# Minibinder substitutions against the Terapinvirus head-to-tail adaptor

The target was the head-to-tail adaptor from Terapinvirus.

Target sequence: MAEAGAIEDVKDLLPAENDWTDDKIGAKLDAGRTVFGVVQNYWESQAARFHAAMDVNESGSVRSFSRLYDNALKQAEYWSSRVAKEEEDNEDPPIDHATIHLATRL

Starting binder sequence: SPRKNRQIEAAEIFTFVIKQFDPDLTDLYARADDLIKAFANAPDGSEEAARLYDAIMETIDEAAEKALQD

Predicted complex (target, then binder):
């Protein structure tokens, strides 16, 4: 079962106006995703549902909607990079703040 | 109609996703919601329904443009 602290950690990183329930977050964690991996998956899901809604849209600005889709994907990419960094660091616990700089340059 | 329901669902998804980037555009979101309700009540295939759908998409597009401003 997912730990209650991990569910709260995910919720702290999601947008305040999100529609994911504790049960859904817990199921993603139980499936083996880390906290950052669940946040990555959230933005992948938002990008996918936005893109599907774009297929229904017969009017509106393609430029603005494409940019929003790209920004949702950029969020997913950011969290994917955090997962990759977390995987590197968890083999040896992080103990040196001087080496952690690149991920914050978004 | 199935097409109208898909259009409503898509408009609601657009609005929801845009809010996650900029929740403060409350007047635009309220306007979109009111237009969606009016669209839902308009006769399917009518000129009124088509006009309301265009107004929904214009409102959502304005919100999307503003949400992406630096």

None of these binders was made or assayed, so all structures and binding outcomes are predictions.

## 1. Q20H and I60V

The Q20H/I60V mutant underperformed the starting design in silico, so the start remained the template for further substitutions. On binder helix 1, Gln20 had touched target Pro15 and hydrogen-bonded to Tyr42 and Gln46. On helix 3, Ile60 had rested against target Phe65. The mutant could not be placed reliably, and neither substitution could be blamed alone.

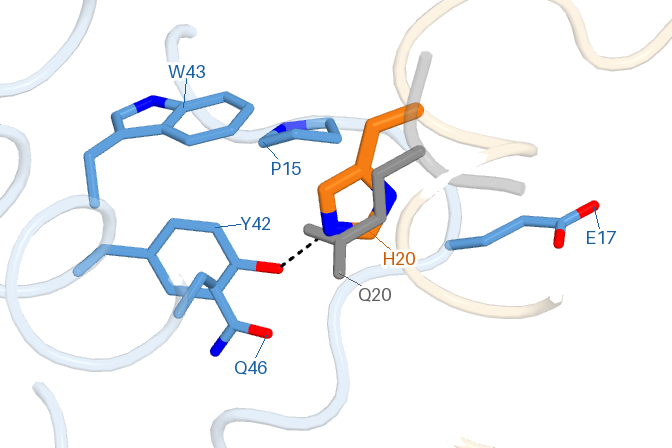
Q20H is shown with the old side chain in gray, the new one in orange, and target residues including Pro15, Tyr42 and Gln46 in blue. Dashes in these pictures mark polar contacts in a single prediction; the text goes by what most predictions agree on, which may be fewer bonds.

## 2. F21E and I60H

F21E with I60H came out far behind in the prediction and was dropped. Binder Phe21 had nestled among target Trp43, Leu68, Asn71 and Ala72, while binder Ile60 met target Phe65. No dependable binding mode emerged, plausibly because charged or polar groups suited these largely nonpolar surfaces poorly.

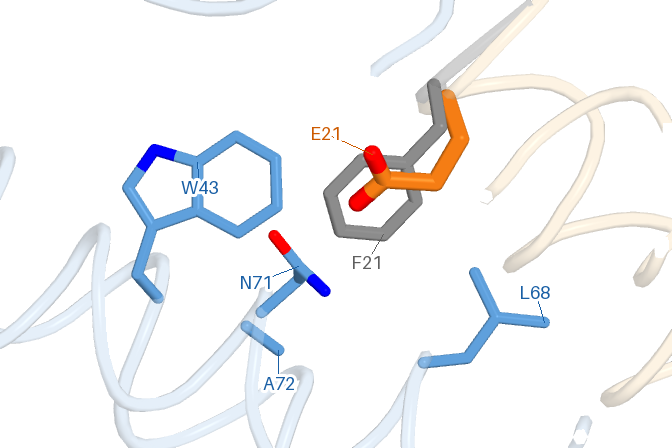
F21E is overlaid on the template's pose beside target Trp43, Leu68, Asn71 and Ala72.

## 3. I60L and D61Q

Together, I60L and D61Q were predicted to stabilize the complex, and this mutant became the template. Binder Leu60 kept the contact with target Phe65. Binder Gln61 lay against target Val62, giving up aspartate's hydrogen bonds to target Ser61 and Ser64. Elsewhere, binder Ala64 reached target Ser64, and binder Arg3 lost its salt bridge to target Glu58. Better packing may have outweighed the lost polar interactions, though the substitutions were not tested separately.

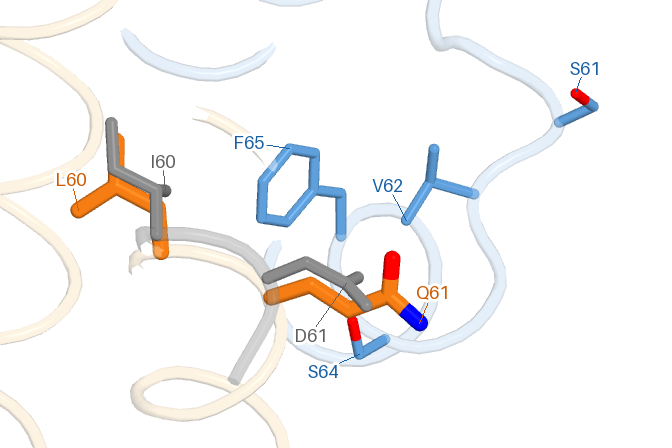
D61Q and I60L appear with target Ser61, Val62, Ser64 and Phe65.

## 4. Y53T

Y53T outperformed the template in silico and was carried forward. Tyr53, on binder helix 3, had leaned on target Asn57, which the smaller threonine only grazed. The contacts did not explain the gain.

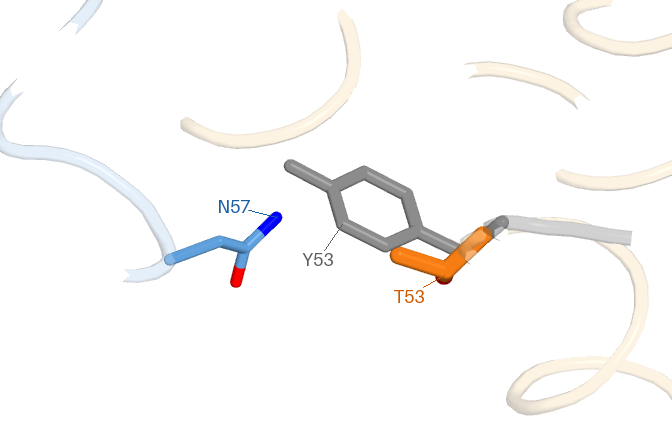
Y53T is shown beside target Asn57.

## 5. I13H

I13H was predicted to destabilize the complex severely and was not kept. Ile13, on binder helix 1, had lain against target Arg49 and Ala53, whereas the mutant's placement was uncertain. A polar imidazole was probably a poor match for alanine's methyl group and arginine's hydrocarbon stem.

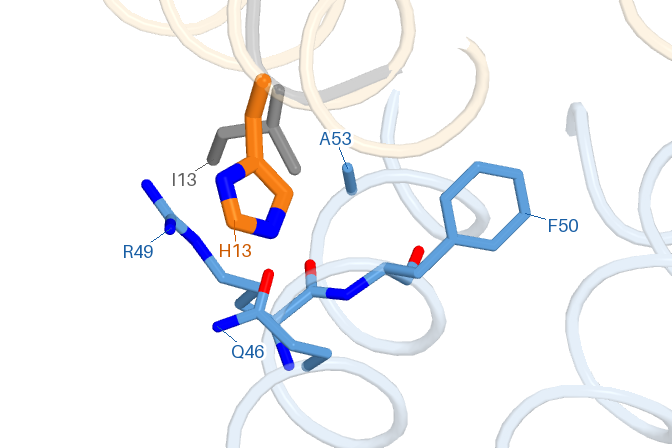
I13H is superimposed on the template's pose near target Gln46, Arg49, Phe50 and Ala53.

## 6. Q61F

The Q61F mutant underperformed by a wide margin in silico, leaving the template unchanged. Binder Gln61 had contacted target Val62, but phenylalanine gave no trustworthy arrangement of the complex. Despite that nonpolar neighbor, the site may have lacked room for a rigid ring.

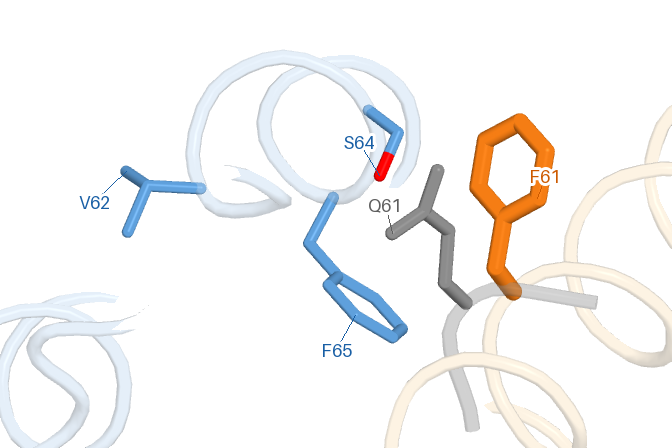
Q61F appears alongside target Val62, Ser64 and Phe65.

## 7. A11F

A11F came out ahead in the prediction and joined the template. Ala11, on binder helix 1, had made no persistent contact with the target. Phenylalanine reached target Asn57, although binder Phe14 lost touch with target Ser59. The larger side chain likely helped by covering surface beyond alanine's reach.

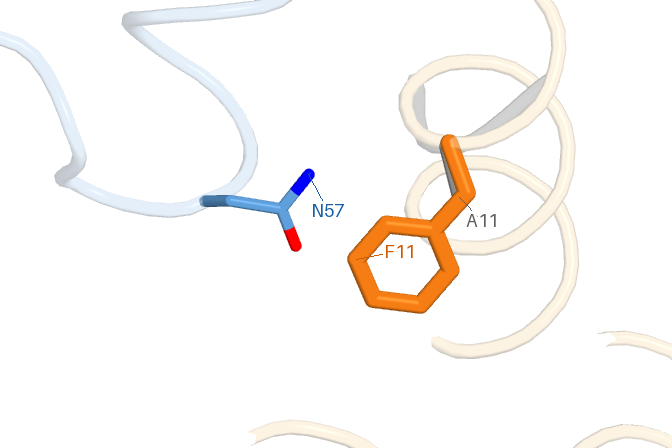
A11F is shown next to target Asn57.

## 8. F14V and F16R

Combining F14V and F16R was predicted to destabilize the complex greatly, and neither was retained. Phe14, on binder helix 1, had contacted target Phe50, Ala53, Met54 and Phe65, of which valine kept only the phenylalanines. Binder Phe16 had lain along the target loop at Glu17, Asn18 and Asp19. Arginine formed a salt bridge with Asp19 but sat near the like charge of target Arg49.

New contacts elsewhere, including binder Lys19 with target Glu17, did not compensate. Lost packing, repulsion or both could have been responsible.

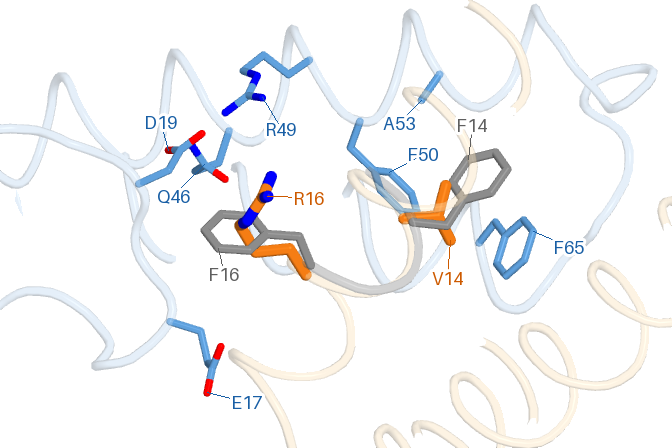
F16R and F14V appear with target residues including Glu17, Asp19, Arg49, Phe50, Ala53 and Phe65.

## 9. E65N

E65N came out about level in the prediction and was not adopted. Glu65, on binder helix 3, had rested on target Ser64, while asparagine only brushed target Ser64 and Arg67. Neither that packing nor the negative charge seemed to contribute much.

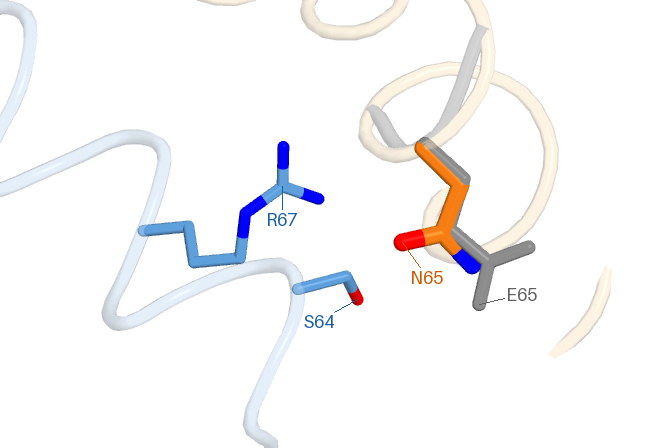
E65N is shown with target Ser64 and Arg67.

## 10. A10Y and F16Y

With A10Y and F16Y, the binder greatly underperformed in silico, so the template stood. Binder Ala10 had fitted against target Ala53 and Val56, and binder Phe16 against the target's Glu17–Asp19 loop. The new contacts could not be assigned with confidence. Crowding at position 10 was a plausible cause, but the added hydroxyl at position 16 could not be excluded.

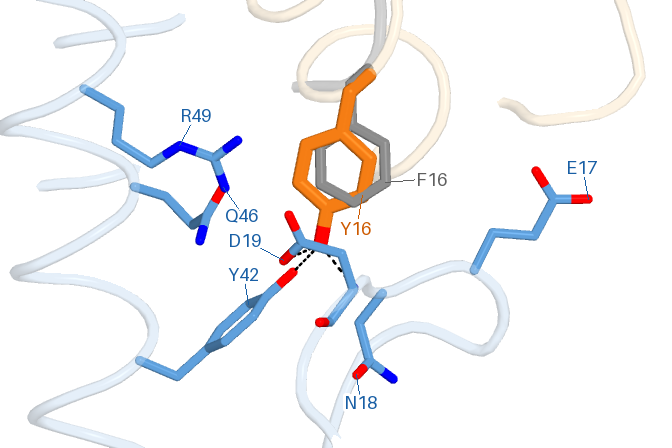
F16Y appears near target Glu17, Asn18, Asp19, Tyr42, Gln46 and Arg49.

## 11. I18R

I18R fell far behind in the prediction and was discarded. Ile18, on binder helix 1, had touched target Leu68, and the mutant had no reliable position on the target. Arginine probably brought too much length and an unpaired charge to a hydrophobic site.

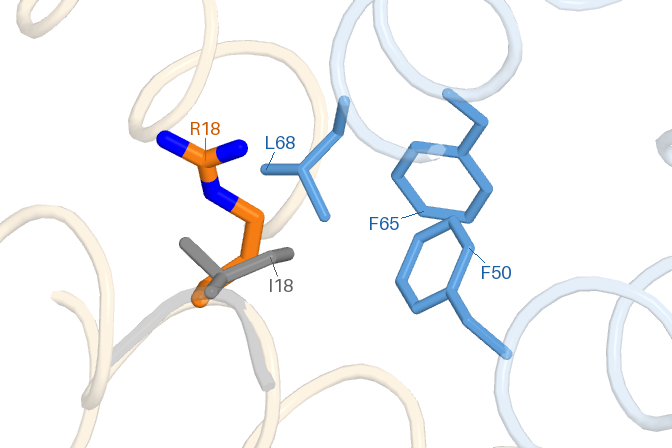
I18R is laid onto the template's pose beside target Phe50, Phe65 and Leu68.

## 12. F21I

F21I was predicted to destabilize the complex strongly and was set aside. Unlike binder Phe21, isoleucine missed target Trp43 and Ala72 and only skimmed Leu68 and Asn71. Among other shifts, binder Gln20 lost its hydrogen bond to target Gln46. Hydrophobicity alone appeared insufficient without the ring's reach and flat shape.

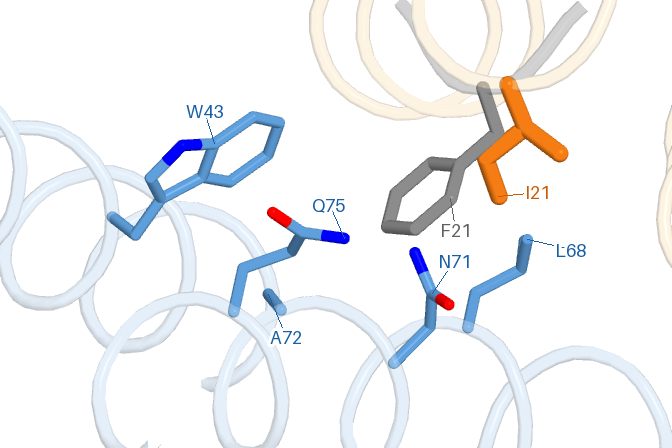
F21I is shown among target Trp43, Leu68, Asn71, Ala72 and Gln75.

## 13. F21S and M57R

The F21S/M57R mutant underperformed heavily in silico and was not carried forward. It replaced both the Phe21 ring and Met57, which had reached from binder helix 3 to target Phe65. Its binding geometry was unresolved. Serine may have left a cavity, arginine may have placed charge against a nonpolar patch, or both.

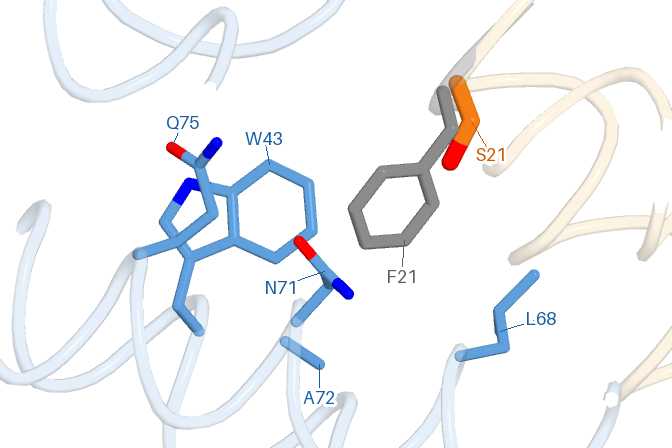
F21S is overlaid on the template's pose with target Trp43, Leu68, Asn71, Ala72 and Gln75.

## 14. F14M

F14M outperformed the template in silico and replaced it. Binder Met14 kept target Phe50, Ala53 and Phe65 as partners but gave up Met54. Meanwhile, binder Ile18 gained contact with target Phe50, and binder Gln61 with target Phe65. Long but flexible, methionine may have filled the site while letting other side chains settle closer.

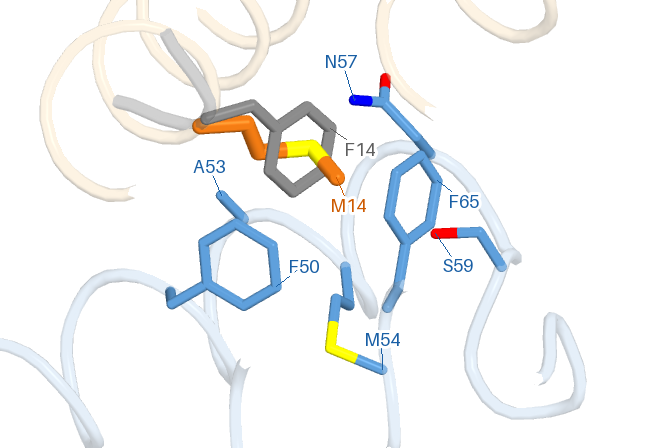
F14M appears with target Phe50, Ala53, Met54, Asn57, Ser59 and Phe65.

## 15. Q20D

Q20D roughly matched the template in silico, and glutamine stayed. Binder Asp20 preserved the packing against target Pro15 and Tyr42 and the hydrogen bonds to Tyr42 and Gln46. It also touched target Trp43, while binder Val17 reached target Gln46. Keeping the hydrogen bonds seemed to matter more than charge or exact length.

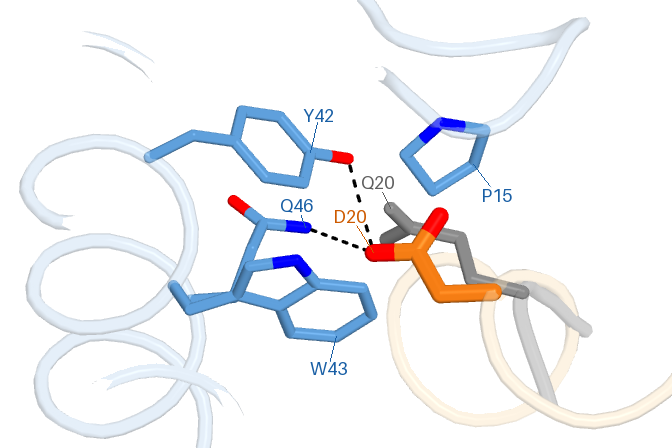
Q20D is shown beside target Pro15, Tyr42, Trp43 and Gln46.

## 16. I18F

I18F came out far behind in the prediction, so isoleucine was retained. The ring kept the contacts with target Phe50 and Leu68 and added Phe65, while binder Glu65 parted from target Ser64. These contacts did not account for so large a loss, though the extra bulk may have strained the fit.

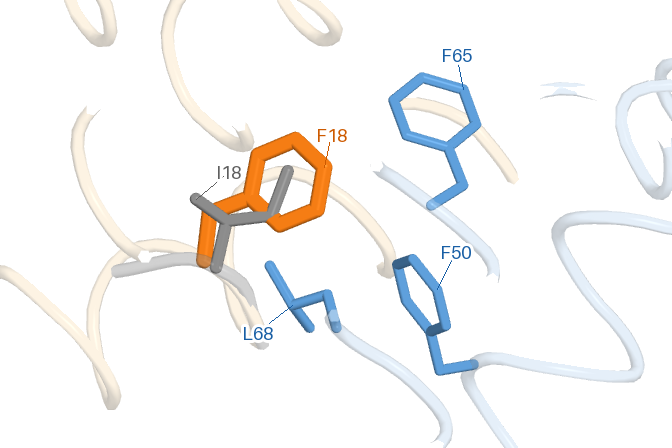
I18F appears among target Phe50, Phe65 and Leu68.

## 17. F21H

F21H was predicted to destabilize the complex sharply and was rejected. Histidine held on to target Leu68 but lost Trp43, Asn71 and Ala72. Binder Ile18, Gln61 and Glu65 also separated from target Phe50, Phe65 and Ser64, respectively. A smaller, more polar ring apparently could not anchor this region.

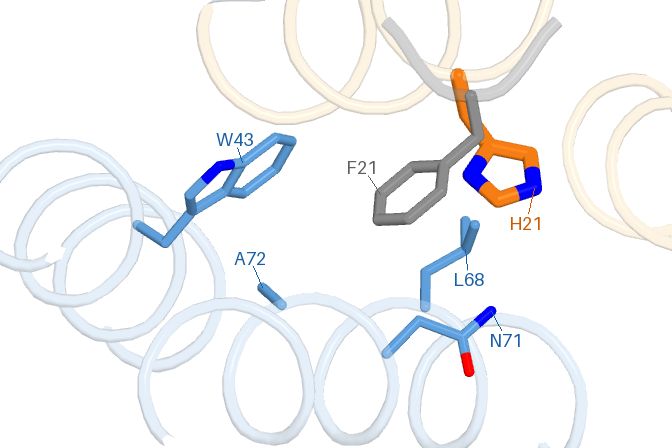
F21H is shown with target Trp43, Leu68, Asn71 and Ala72.

## The best design and what the predictions favor

The best design carried A11F, F14M, Y53T, I60L and D61Q. It far outperformed the start in silico, with a confidently modelled interface.

Final binder sequence: SPRKNRQIEAFEIMTFVIKQFDPDLTDLYARADDLIKAFANAPDGSEEAARLTDAIMETLQEAAEKALQD

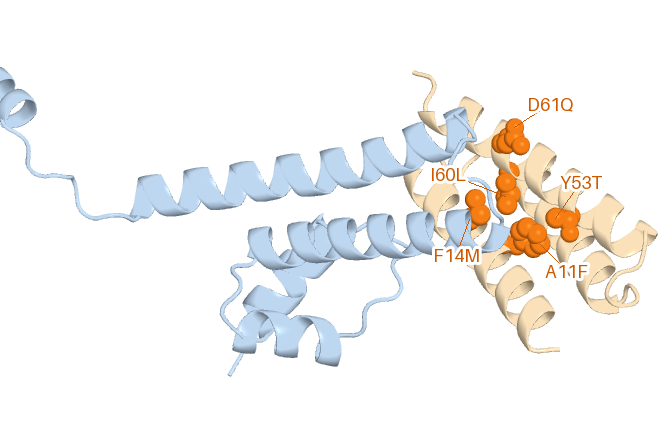
The whole final complex is shown with the target in pale blue, the binder in pale orange, and side chains that differ from the start as orange spheres.

The predictions favor a closely fitted, mostly hydrophobic face on binder helix 1. Phe21, against target Trp43, Leu68, Asn71 and Ala72, has the clearest support, since every mutant replacing it fell far behind. Around target Phe50, Ala53 and Phe65, they favor aliphatic Ile13 and Ile18 and flexible Met14, with binder Phe11 extending to target Asn57. Binder position 20 accepts glutamine or aspartate as a hydrogen-bond partner for target Tyr42 and Gln46. The binder's small Ala10 and aromatic Phe16 look worth keeping, although they were changed only in double mutants.

On binder helix 3, the favored design sets nonpolar Met57 and Leu60 against target Phe65, and Gln61 against target Val62, though that evidence also rests mostly on paired substitutions. Threonine is preferred to tyrosine at binder position 53, while position 65 tolerates asparagine.

The predictions disfavor charged or polar side chains at binder positions 13, 18 and 21, smaller ones at 21, and bulky phenylalanine at 18 or 61.